Student: The target is a heme-binding protein from Nisaea. Its sequence is: MKKTILACAALATLLALTPFHPSKAQNAEALVTYVSMKPEVALDLAKSALKICREAGYQVAVTVVDRAGMTQVVLRDRFAGPHTVSTATRKAWTAVSFRSSTLELSSLVQTDAVMAQLPNITNALVLGGGVPVLAAGKIVGGIGISGAPGADLDDDCAQKAIETIQEFLDF

The starting design is a 65-residue minibinder: QFFDFYDLEGLTPEEFEEAFMEAFEDMLEMFRENGDEGLDPDNIAKIMRVFYRLMEKRWEKANNR

Predicted starting complex, target first:
Amino acid sequence: MKKTILACAALATLLALTPFHPSKAQNAEALVTYVSMKPEVALDLAKSALKICREAGYQVAVTVVDRAGMTQVVLRDRFAGPHTVSTATRKAWTAVSFRSSTLELSSLVQTDAVMAQLPNITNALVLGGGVPVLAAGKIVGGIGISGAPGADLDDDCAQKAIETIQEFLDF
Amino acid sequence: QFFDFYDLEGLTPEEFEEAFMEAFEDMLEMFRENGDEGLDPDNIAKIMRVFYRLMEKRWEKANNR
Repeated sequence: MKKTILACAALATLLALTPFHPSKAQNAEALVTYVSMKPEVALDLAKSALKICREAGYQVAVTVVDRAGMTQVVLRDRFAGPHTVSTATRKAWTAVSFRSSTLELSSLVQTDAVMAQLPNITNALVLGGGVPVLAAGKIVGGIGISGAPGADLDDDCAQKAIETIQEFLDF
Repeated sequence: QFFDFYDLEGLTPEEFEEAFMEAFEDMLEMFRENGDEGLDPDNIAKIMRVFYRLMEKRWEKANNR
């Protein structure tokens, strides 16, 4: 465990300091591909999330990011606070980066000494409301919501919104 | 509900280490595409430790531990 962490840390440092490392494309290819949601699907997801939260009585901001964590769609309801867009965006980025909902990550931060470092990572935001979006077991993007009275409510809106488009992703 | 893109069930420790290296390299590639502050060595070290721990917990859970 410690040996593996040390070896991985050294490898990660070496990889981060070099302009190119062909670890994924060994001897076969120098390029990789991944799948992300089309902008229209990301928009439908964001609209569903906004509607679901609004119908629950909450004014929120919703950000949908692609597989690389880059923003595809931002929707802000009329009365959502000015901070909610950046908060939603960081939640979405965190969920895609760490392949977990930010609600689950927030629980792990409270119960695990190693996970307690997560809030110290640049751009990470460990508050519920960020959820990865999967298609056929692969991450294709993420969604973040901010503005409900609790992080569990932000997360609930996100989970329900994903359900509304999930069958389109699995075909 | 959670991460399903890595089949961790039944992996030996050696197979788990290989899965982690592949997943972490994929995550580093994503940071390079973003061209952001995530490439800072200290930040990367924190990310590596957290990501390893997260995958380890999933592996333990998948093996009923």

What site does it cover?

Tutor: Mainly a patch of aromatic and aliphatic side chains, bordered by charged ones. Every structure and outcome here is a computed prediction, with no binding measurement behind it. The binder's first helix lies against target R67, A68, W93 and R99, while its second covers target F98, M115 and I121 and reaches E104 and D112. Mutations are always in the binder, and residues numbered above 65 are always the target's. Each round is compared with the incumbent, the best design so far.

Student: Do G38L, N43Q and I47F hurt predicted binding?

Tutor: No, they help, and this becomes the incumbent. N43 hydrogen-bonds to the target's T122 backbone; the longer Q43 also reaches the T122 side chain and N120 backbone. F47 keeps isoleucine's contacts with target F98 and I121 and adds S97. Loop residue 38 has no steady contact either way. Both second-helix mutations may contribute, but their effects cannot be separated.

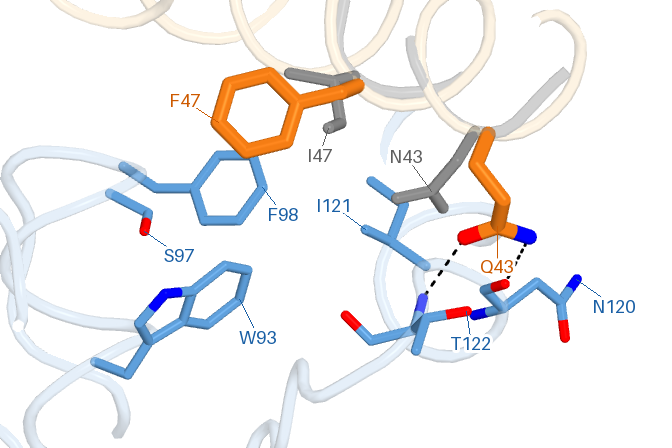
N43Q and I47F, with old side chains in gray, new ones in orange, and target residues including S97, F98, N120 and T122 in blue. Throughout, dashed lines are the polar contacts of just the one model drawn; the text goes by what most predictions agree on, which may be fewer bonds.

Student: What is the expected effect of M30P with Q43N?

Tutor: Binding is expected to diminish, so the incumbent stays. No reliable pose emerges. Proline may disrupt the first helix where M30 rests on target R67 and A68, and asparagine may lack Q43's reach.

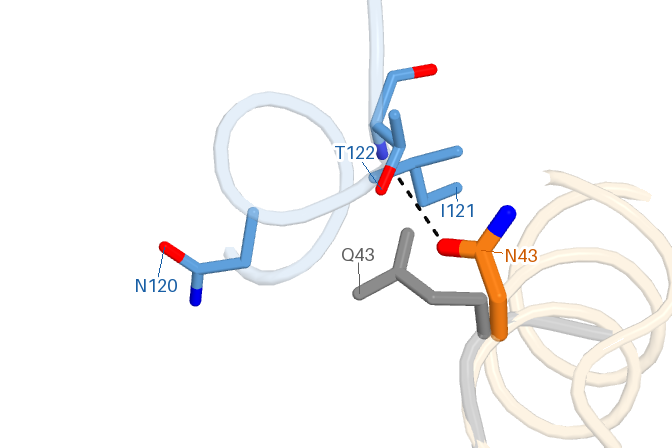
Q43N beside target N120, I121 and T122.

Student: Are M27E and G35H tolerated without loss of predicted affinity?

Tutor: Yes, modelled affinity even improves, and both are kept. In the first helix, M27 lies against target S97 and R99, whereas E27 forms salt bridges with R67 and R99. An acid plausibly suits those positive charges better. H35, in the loop, only grazes the target.

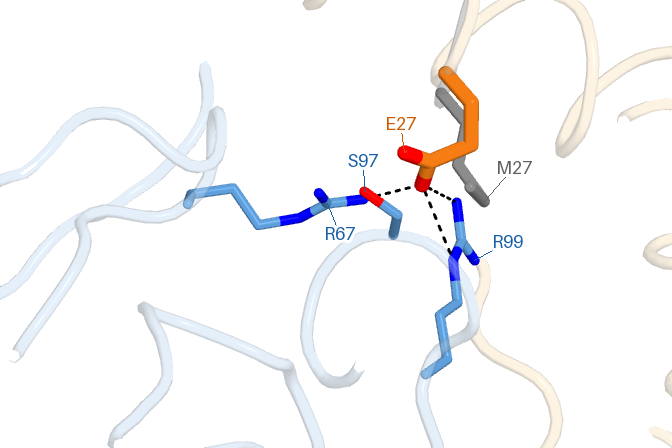
M27E with target R67, S97 and R99.

Student: Do Q43M and R49L hurt binding?

Tutor: Yes, predicted binding weakens, and neither is kept. M43 rests on target I121 but lacks the amide that bonds to N120 and T122, a likely cost. In the same helix, position 49 trades glancing contact with target V114 and Q117 for packing against target I5.

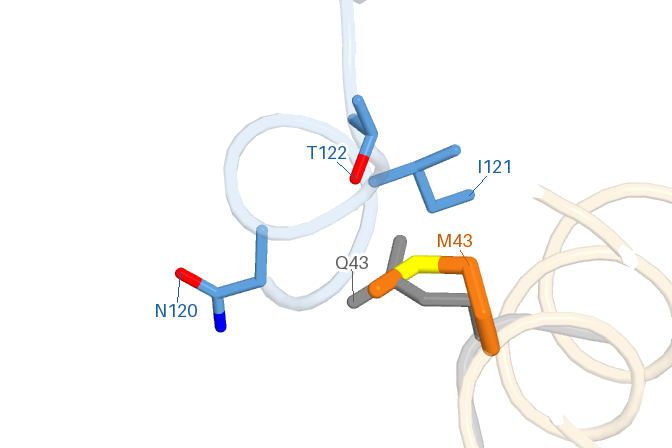
Q43M near target N120, I121 and T122.

Student: What should F2L, Y6F and V50A do to binding?

Tutor: They are expected to diminish it greatly, so the incumbent stands. V50 nestles among target F98, M115, Q117, L118 and I121, and alanine probably leaves that largely hydrophobic hollow underfilled. The pose shifts, and binder R58 loses its salt bridge to target E104. L2 only brushes the target, and position 6 has no steady contact before or after.

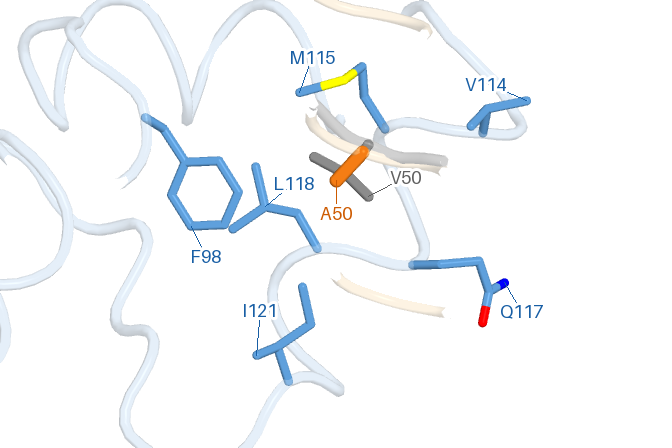
V50A among target F98, M115, L118 and I121.

Student: Are D26E and N34S tolerated without losing affinity?

Tutor: Yes, predicted affinity rises, and both first-helix mutations carry forward. D26 scarcely reaches target R99, but E26, one carbon longer, forms salt bridges with R67 and R99. S34 keeps asparagine's contact with target M70, adds G69, and hydrogen-bonds to W93 and the A68 backbone. Length seems useful at one position and compactness at the other.

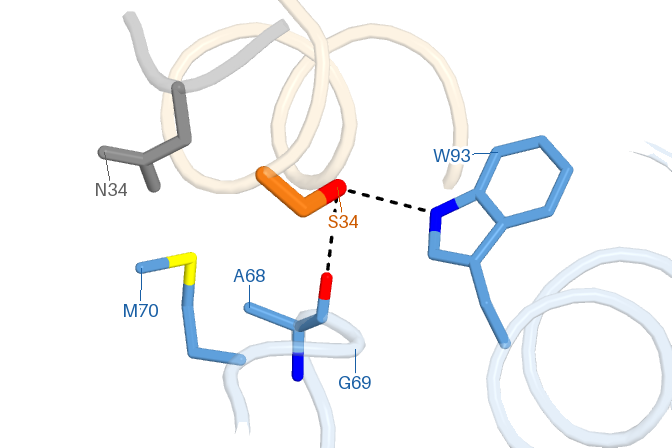
N34S with target A68, G69, M70 and W93.

Student: Do F2K, H35T and M48R hurt binding?

Tutor: No, they are predicted to help, giving a new incumbent. Their own contacts do not explain it: K2 loses phenylalanine's contact with target E104, T35 keeps W93 but loses N123, and position 48 has no steady partner. The pose shifts, however, and binder Y6 now bonds to the target's R99 backbone and leans on L134, so the benefit may be indirect.

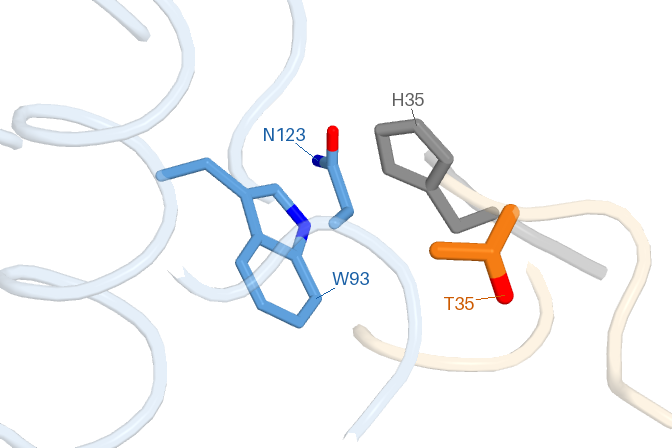
H35T beside target W93 and N123.

Student: What is the expected effect of E15Q, M30F and R53E?

Tutor: Weaker predicted binding, so the set is dropped. In the second helix, R53 forms a salt bridge with target D112; E53 keeps the packing there but puts like charges together. F30 touches the same target residues as methionine, Y34, R67 and A68, and position 15 has no steady contact. Binder S34 also loses its bond to A68. Repulsion is a tempting explanation, but this round does not isolate it.

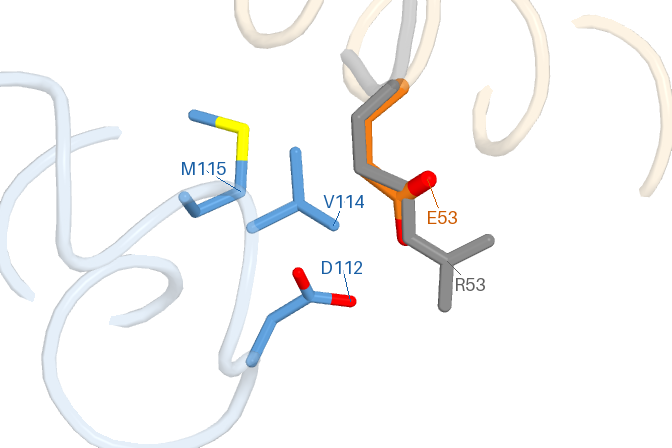
R53E with target D112, V114 and M115.

Student: Are F31T and R53E tolerated without loss of affinity?

Tutor: No, predicted affinity falls sharply, and the incumbent stays. E53 again sits by target D112. In the first helix, F31 lies against target W93, while T31 merely skims A68. Losing that aromatic packing may explain why this drop is larger.

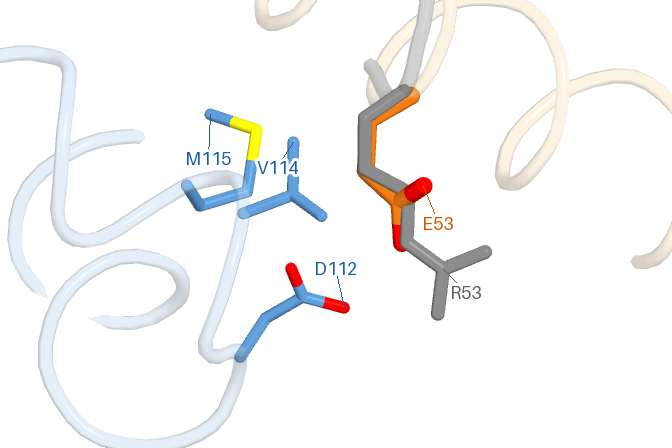
R53E near target D112, V114 and M115.

Student: Do Y6F, E26L, E33Q and R58V hurt binding?

Tutor: Yes, severely in the prediction, and none is kept. There is no dependable pose, so only the old contacts offer clues. Y6 bonds to the target's R99 backbone, E26 pairs with R67 and R99, E33 touches A68, and R58 bonds to S100 and pairs with E104. Removing so much polar chemistry together is probably costly.

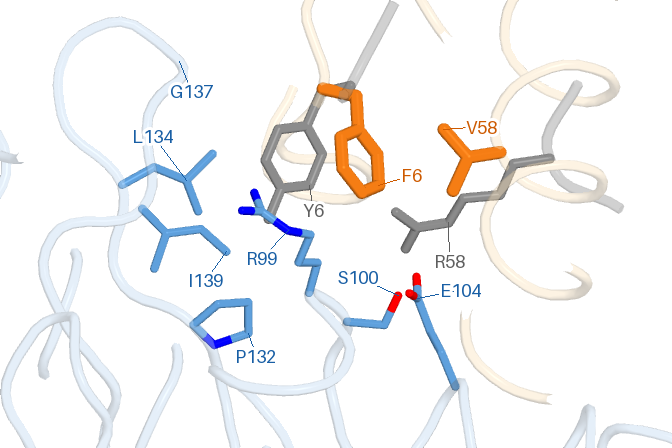
Y6F and R58V with target residues including R99, S100, E104 and L134.

Student: What effect is expected from E26Y, K46Y, R53I and R58T?

Tutor: Much weaker predicted binding, leaving the incumbent in place. This variant cannot be placed confidently either. It removes the charges that pair with target R67, R99, D112 and E104, along with the lysine that bonds to the N120 backbone. No single mutation can take the blame.

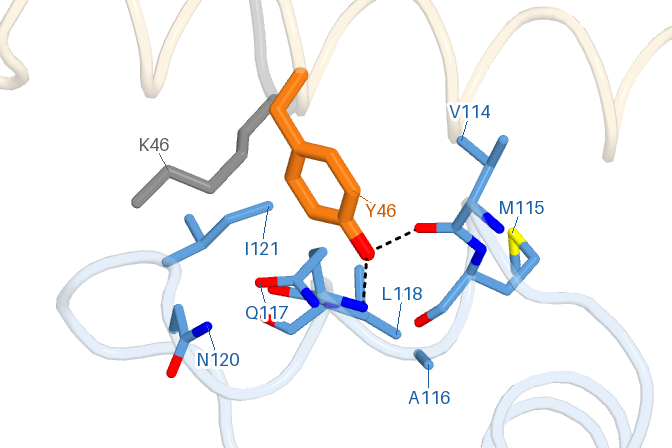
K46Y near target Q117, N120 and I121.

Student: Are F5N and E29D tolerated?

Tutor: No, computed affinity is lost, and both are dropped. F5, in the binder's opening loop, lies against target R99, while N5 finds no steady partner. Neighbouring Y6 also loses its hold on L134 and the R99 backbone, so F5 may help position that loop. D29 gains only a faint contact with target Y34.

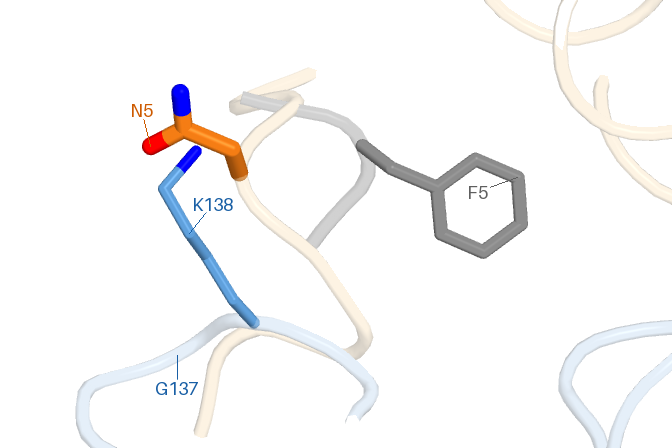
F5N near target G137 and K138, with the old binder laid onto the new pose.

Student: Do E26Q, K46E and V50A hurt binding?

Tutor: Yes, modelled binding suffers greatly, and the incumbent holds. Q26 still hydrogen-bonds to target R67 and R99, but without the charge pairing. Position 46 leaves target N120 and I121 for Q117, and A50 again hardly reaches the hollow that valine fills. Each could contribute.

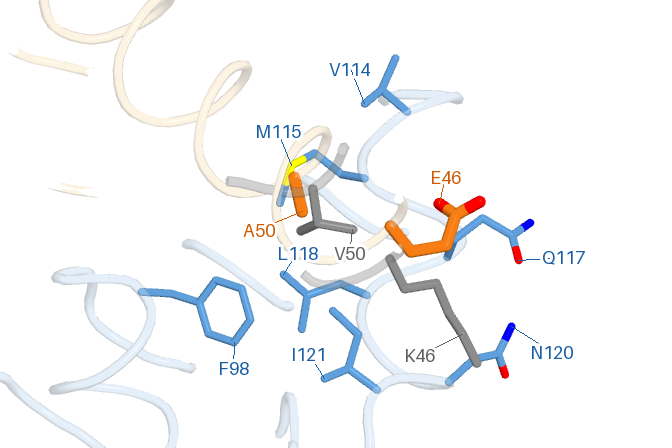
V50A and K46E among target F98, M115, Q117, N120 and I121.

Student: What should E27W, S34T and T35V do to binding?

Tutor: They are expected to diminish it greatly, and none carries forward. W27 gives up the salt bridges to target R67 and R99. T34 loses serine's bonds to A68 and W93 despite keeping a hydroxyl, perhaps because its extra methyl crowds the site. V35 loses contact with W93, and the pose shifts.

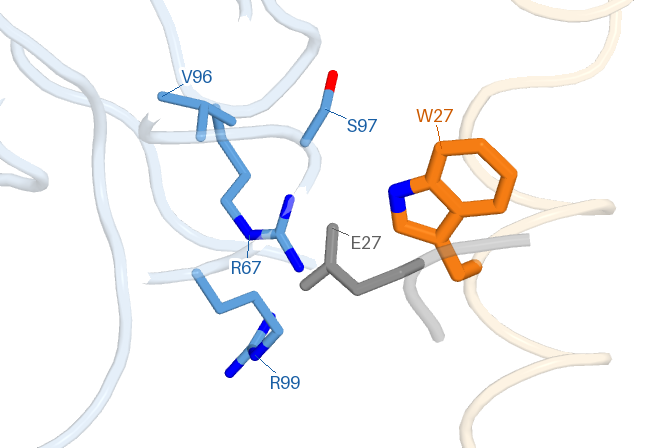
E27W with target R67, V96, S97 and R99.

Student: Are E33M, S34F and T35I tolerated without loss of affinity?

Tutor: No, predicted affinity drops steeply, so the incumbent remains. No trustworthy pose results. In the incumbent, these residues meet target A68, G69, M70 and W93. Phenylalanine cannot make S34's hydrogen bonds and is probably too bulky there, though its neighbours change too.

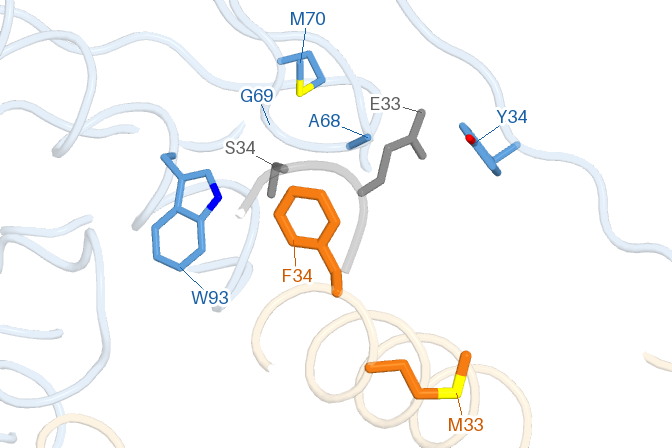
S34F and E33M near target Y34, A68, M70 and W93, with the variant laid onto the earlier design's pose.

Student: Do M30I, Q43N, K46A and L54F hurt binding?

Tutor: Yes, the predicted loss is large, and all are discarded. I30 loses methionine's contact with target Y34. The shorter N43 and A46 both let go of the target's N120 backbone. In the second helix, F54 gains S100 and L108 but loses leucine's contact with F98. The damage may be cumulative.

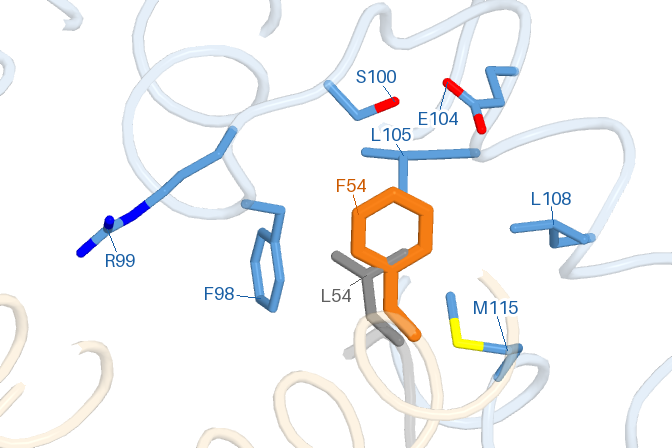
L54F among target F98, S100, L105, L108 and M115.

Student: What is the expected effect of A23E, F31W and R53N?

Tutor: Binding is expected to weaken, so the incumbent stays. Position 23 swaps a backbone hydrogen bond to target R99 for a salt bridge, and W31 still meets W93. N53 keeps only V114, losing D112 and M115. That reduced coverage, and binder K46's lost bond to N120, may outweigh the new charge pair.

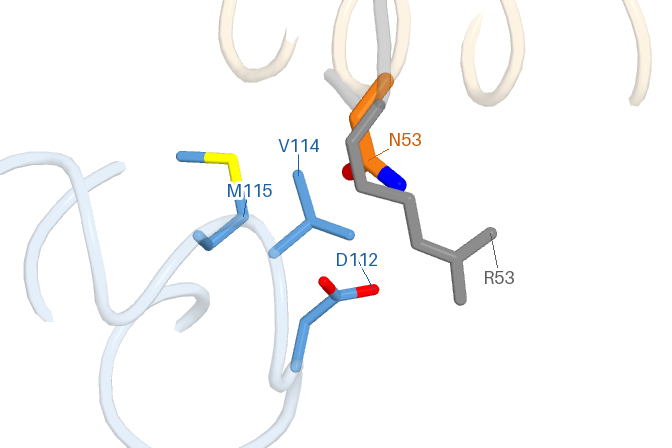
R53N beside target D112, V114 and M115.

Student: Are D4N, M30F, D36P and R53E tolerated?

Tutor: Yes, predicted affinity even improves, making this the incumbent. D4 only grazes target G137, whereas N4 hydrogen-bonds to its backbone. P36, like the aspartate before it, has no steady contact, but might stiffen its loop. F30 keeps methionine's partners, and E53 keeps arginine's packing while facing the like charge of D112. Both also appear in the losing round with E15Q, so D4N, D36P or retaining E15 probably makes the difference. Nothing shows that the charge reversal itself helps.

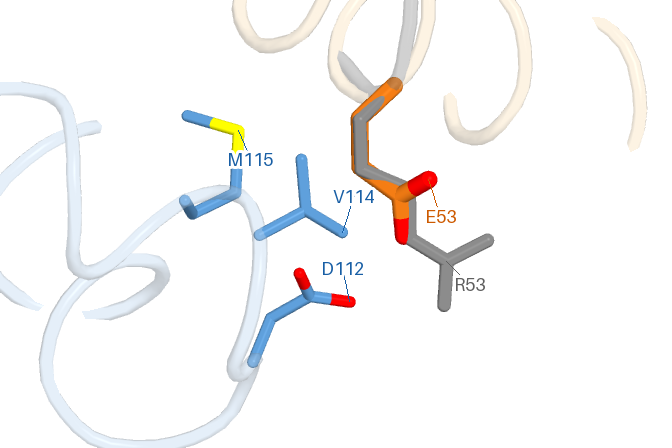
R53E alongside target D112, V114 and M115.

Student: Do Q1I, F47D, E53V and R58V hurt binding?

Tutor: Yes, predicted binding is far weaker, and none is kept. The pose is too uncertain to read. F47D replaces a ring resting on target F98 with a charge, probably costly to bury. Valine may also cover less of V114 and M115 than E53 does. In the incumbent, Q1 has no steady contact and R58 only brushes S100 and E104.

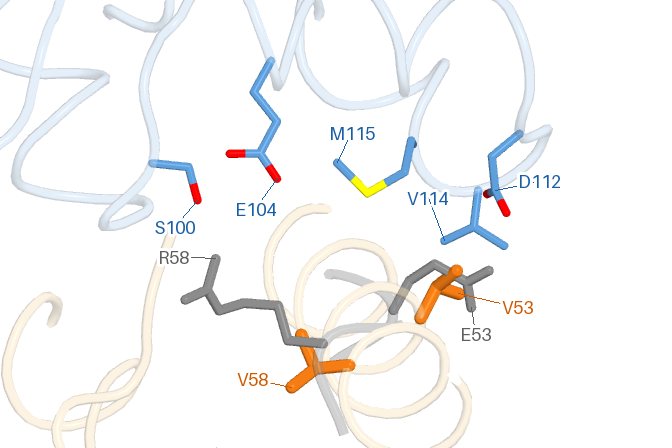
E53V and R58V near target S100, E104, D112, V114 and M115, with the variant laid onto the earlier design's pose.

Student: Which design is best overall?

Tutor: The incumbent, which has a confidently modelled interface and is predicted to bind far better than the start. It carries F2K, D4N, D26E, M27E, M30F, N34S, G35T, D36P, G38L, N43Q, I47F, M48R and R53E.

Its sequence is: QKFNFYDLEGLTPEEFEEAFMEAFEEELEFFRESTPELLDPDQIAKFRRVFYELMEKRWEKANNR

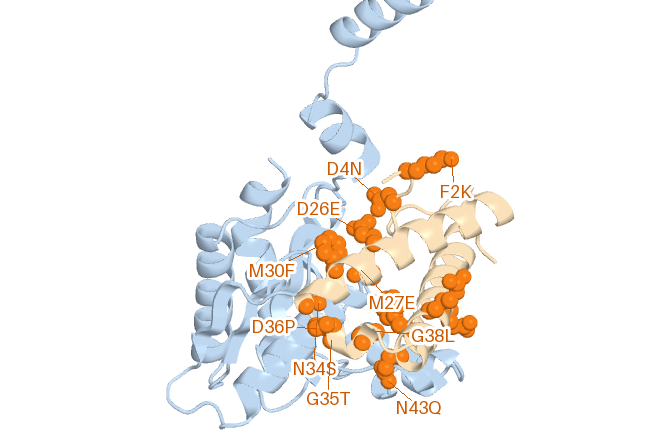
The whole final complex, with the target pale blue, the binder pale orange and side chains that differ from the start as orange spheres.

Student: What does this target want from a binder?

Tutor: The mutations come in groups, so the preferences are inferred. In the first helix, the predictions favor glutamates at 26 and 27 facing target R67 and R99, phenylalanine at 31 against W93, and a small hydrogen-bonding serine at 34 beside A68 and W93. Position 30 accommodates methionine or phenylalanine.

In the second helix, they favor hydrophobic F47, V50 and L54 around target F98, with Q43 and K46 long enough to reach the N120 backbone. Position 53 seems to want a side chain that covers V114 and M115, while its salt bridge to D112 is dispensable. In the opening loop, they favor N4 bonding to target G137, and aromatic F5 and Y6 against R99.

They disfavor designs that remove the acids facing the arginines, shrink V50 or F31, enlarge S34, put proline at 30 within the helix, or place a charge against target F98.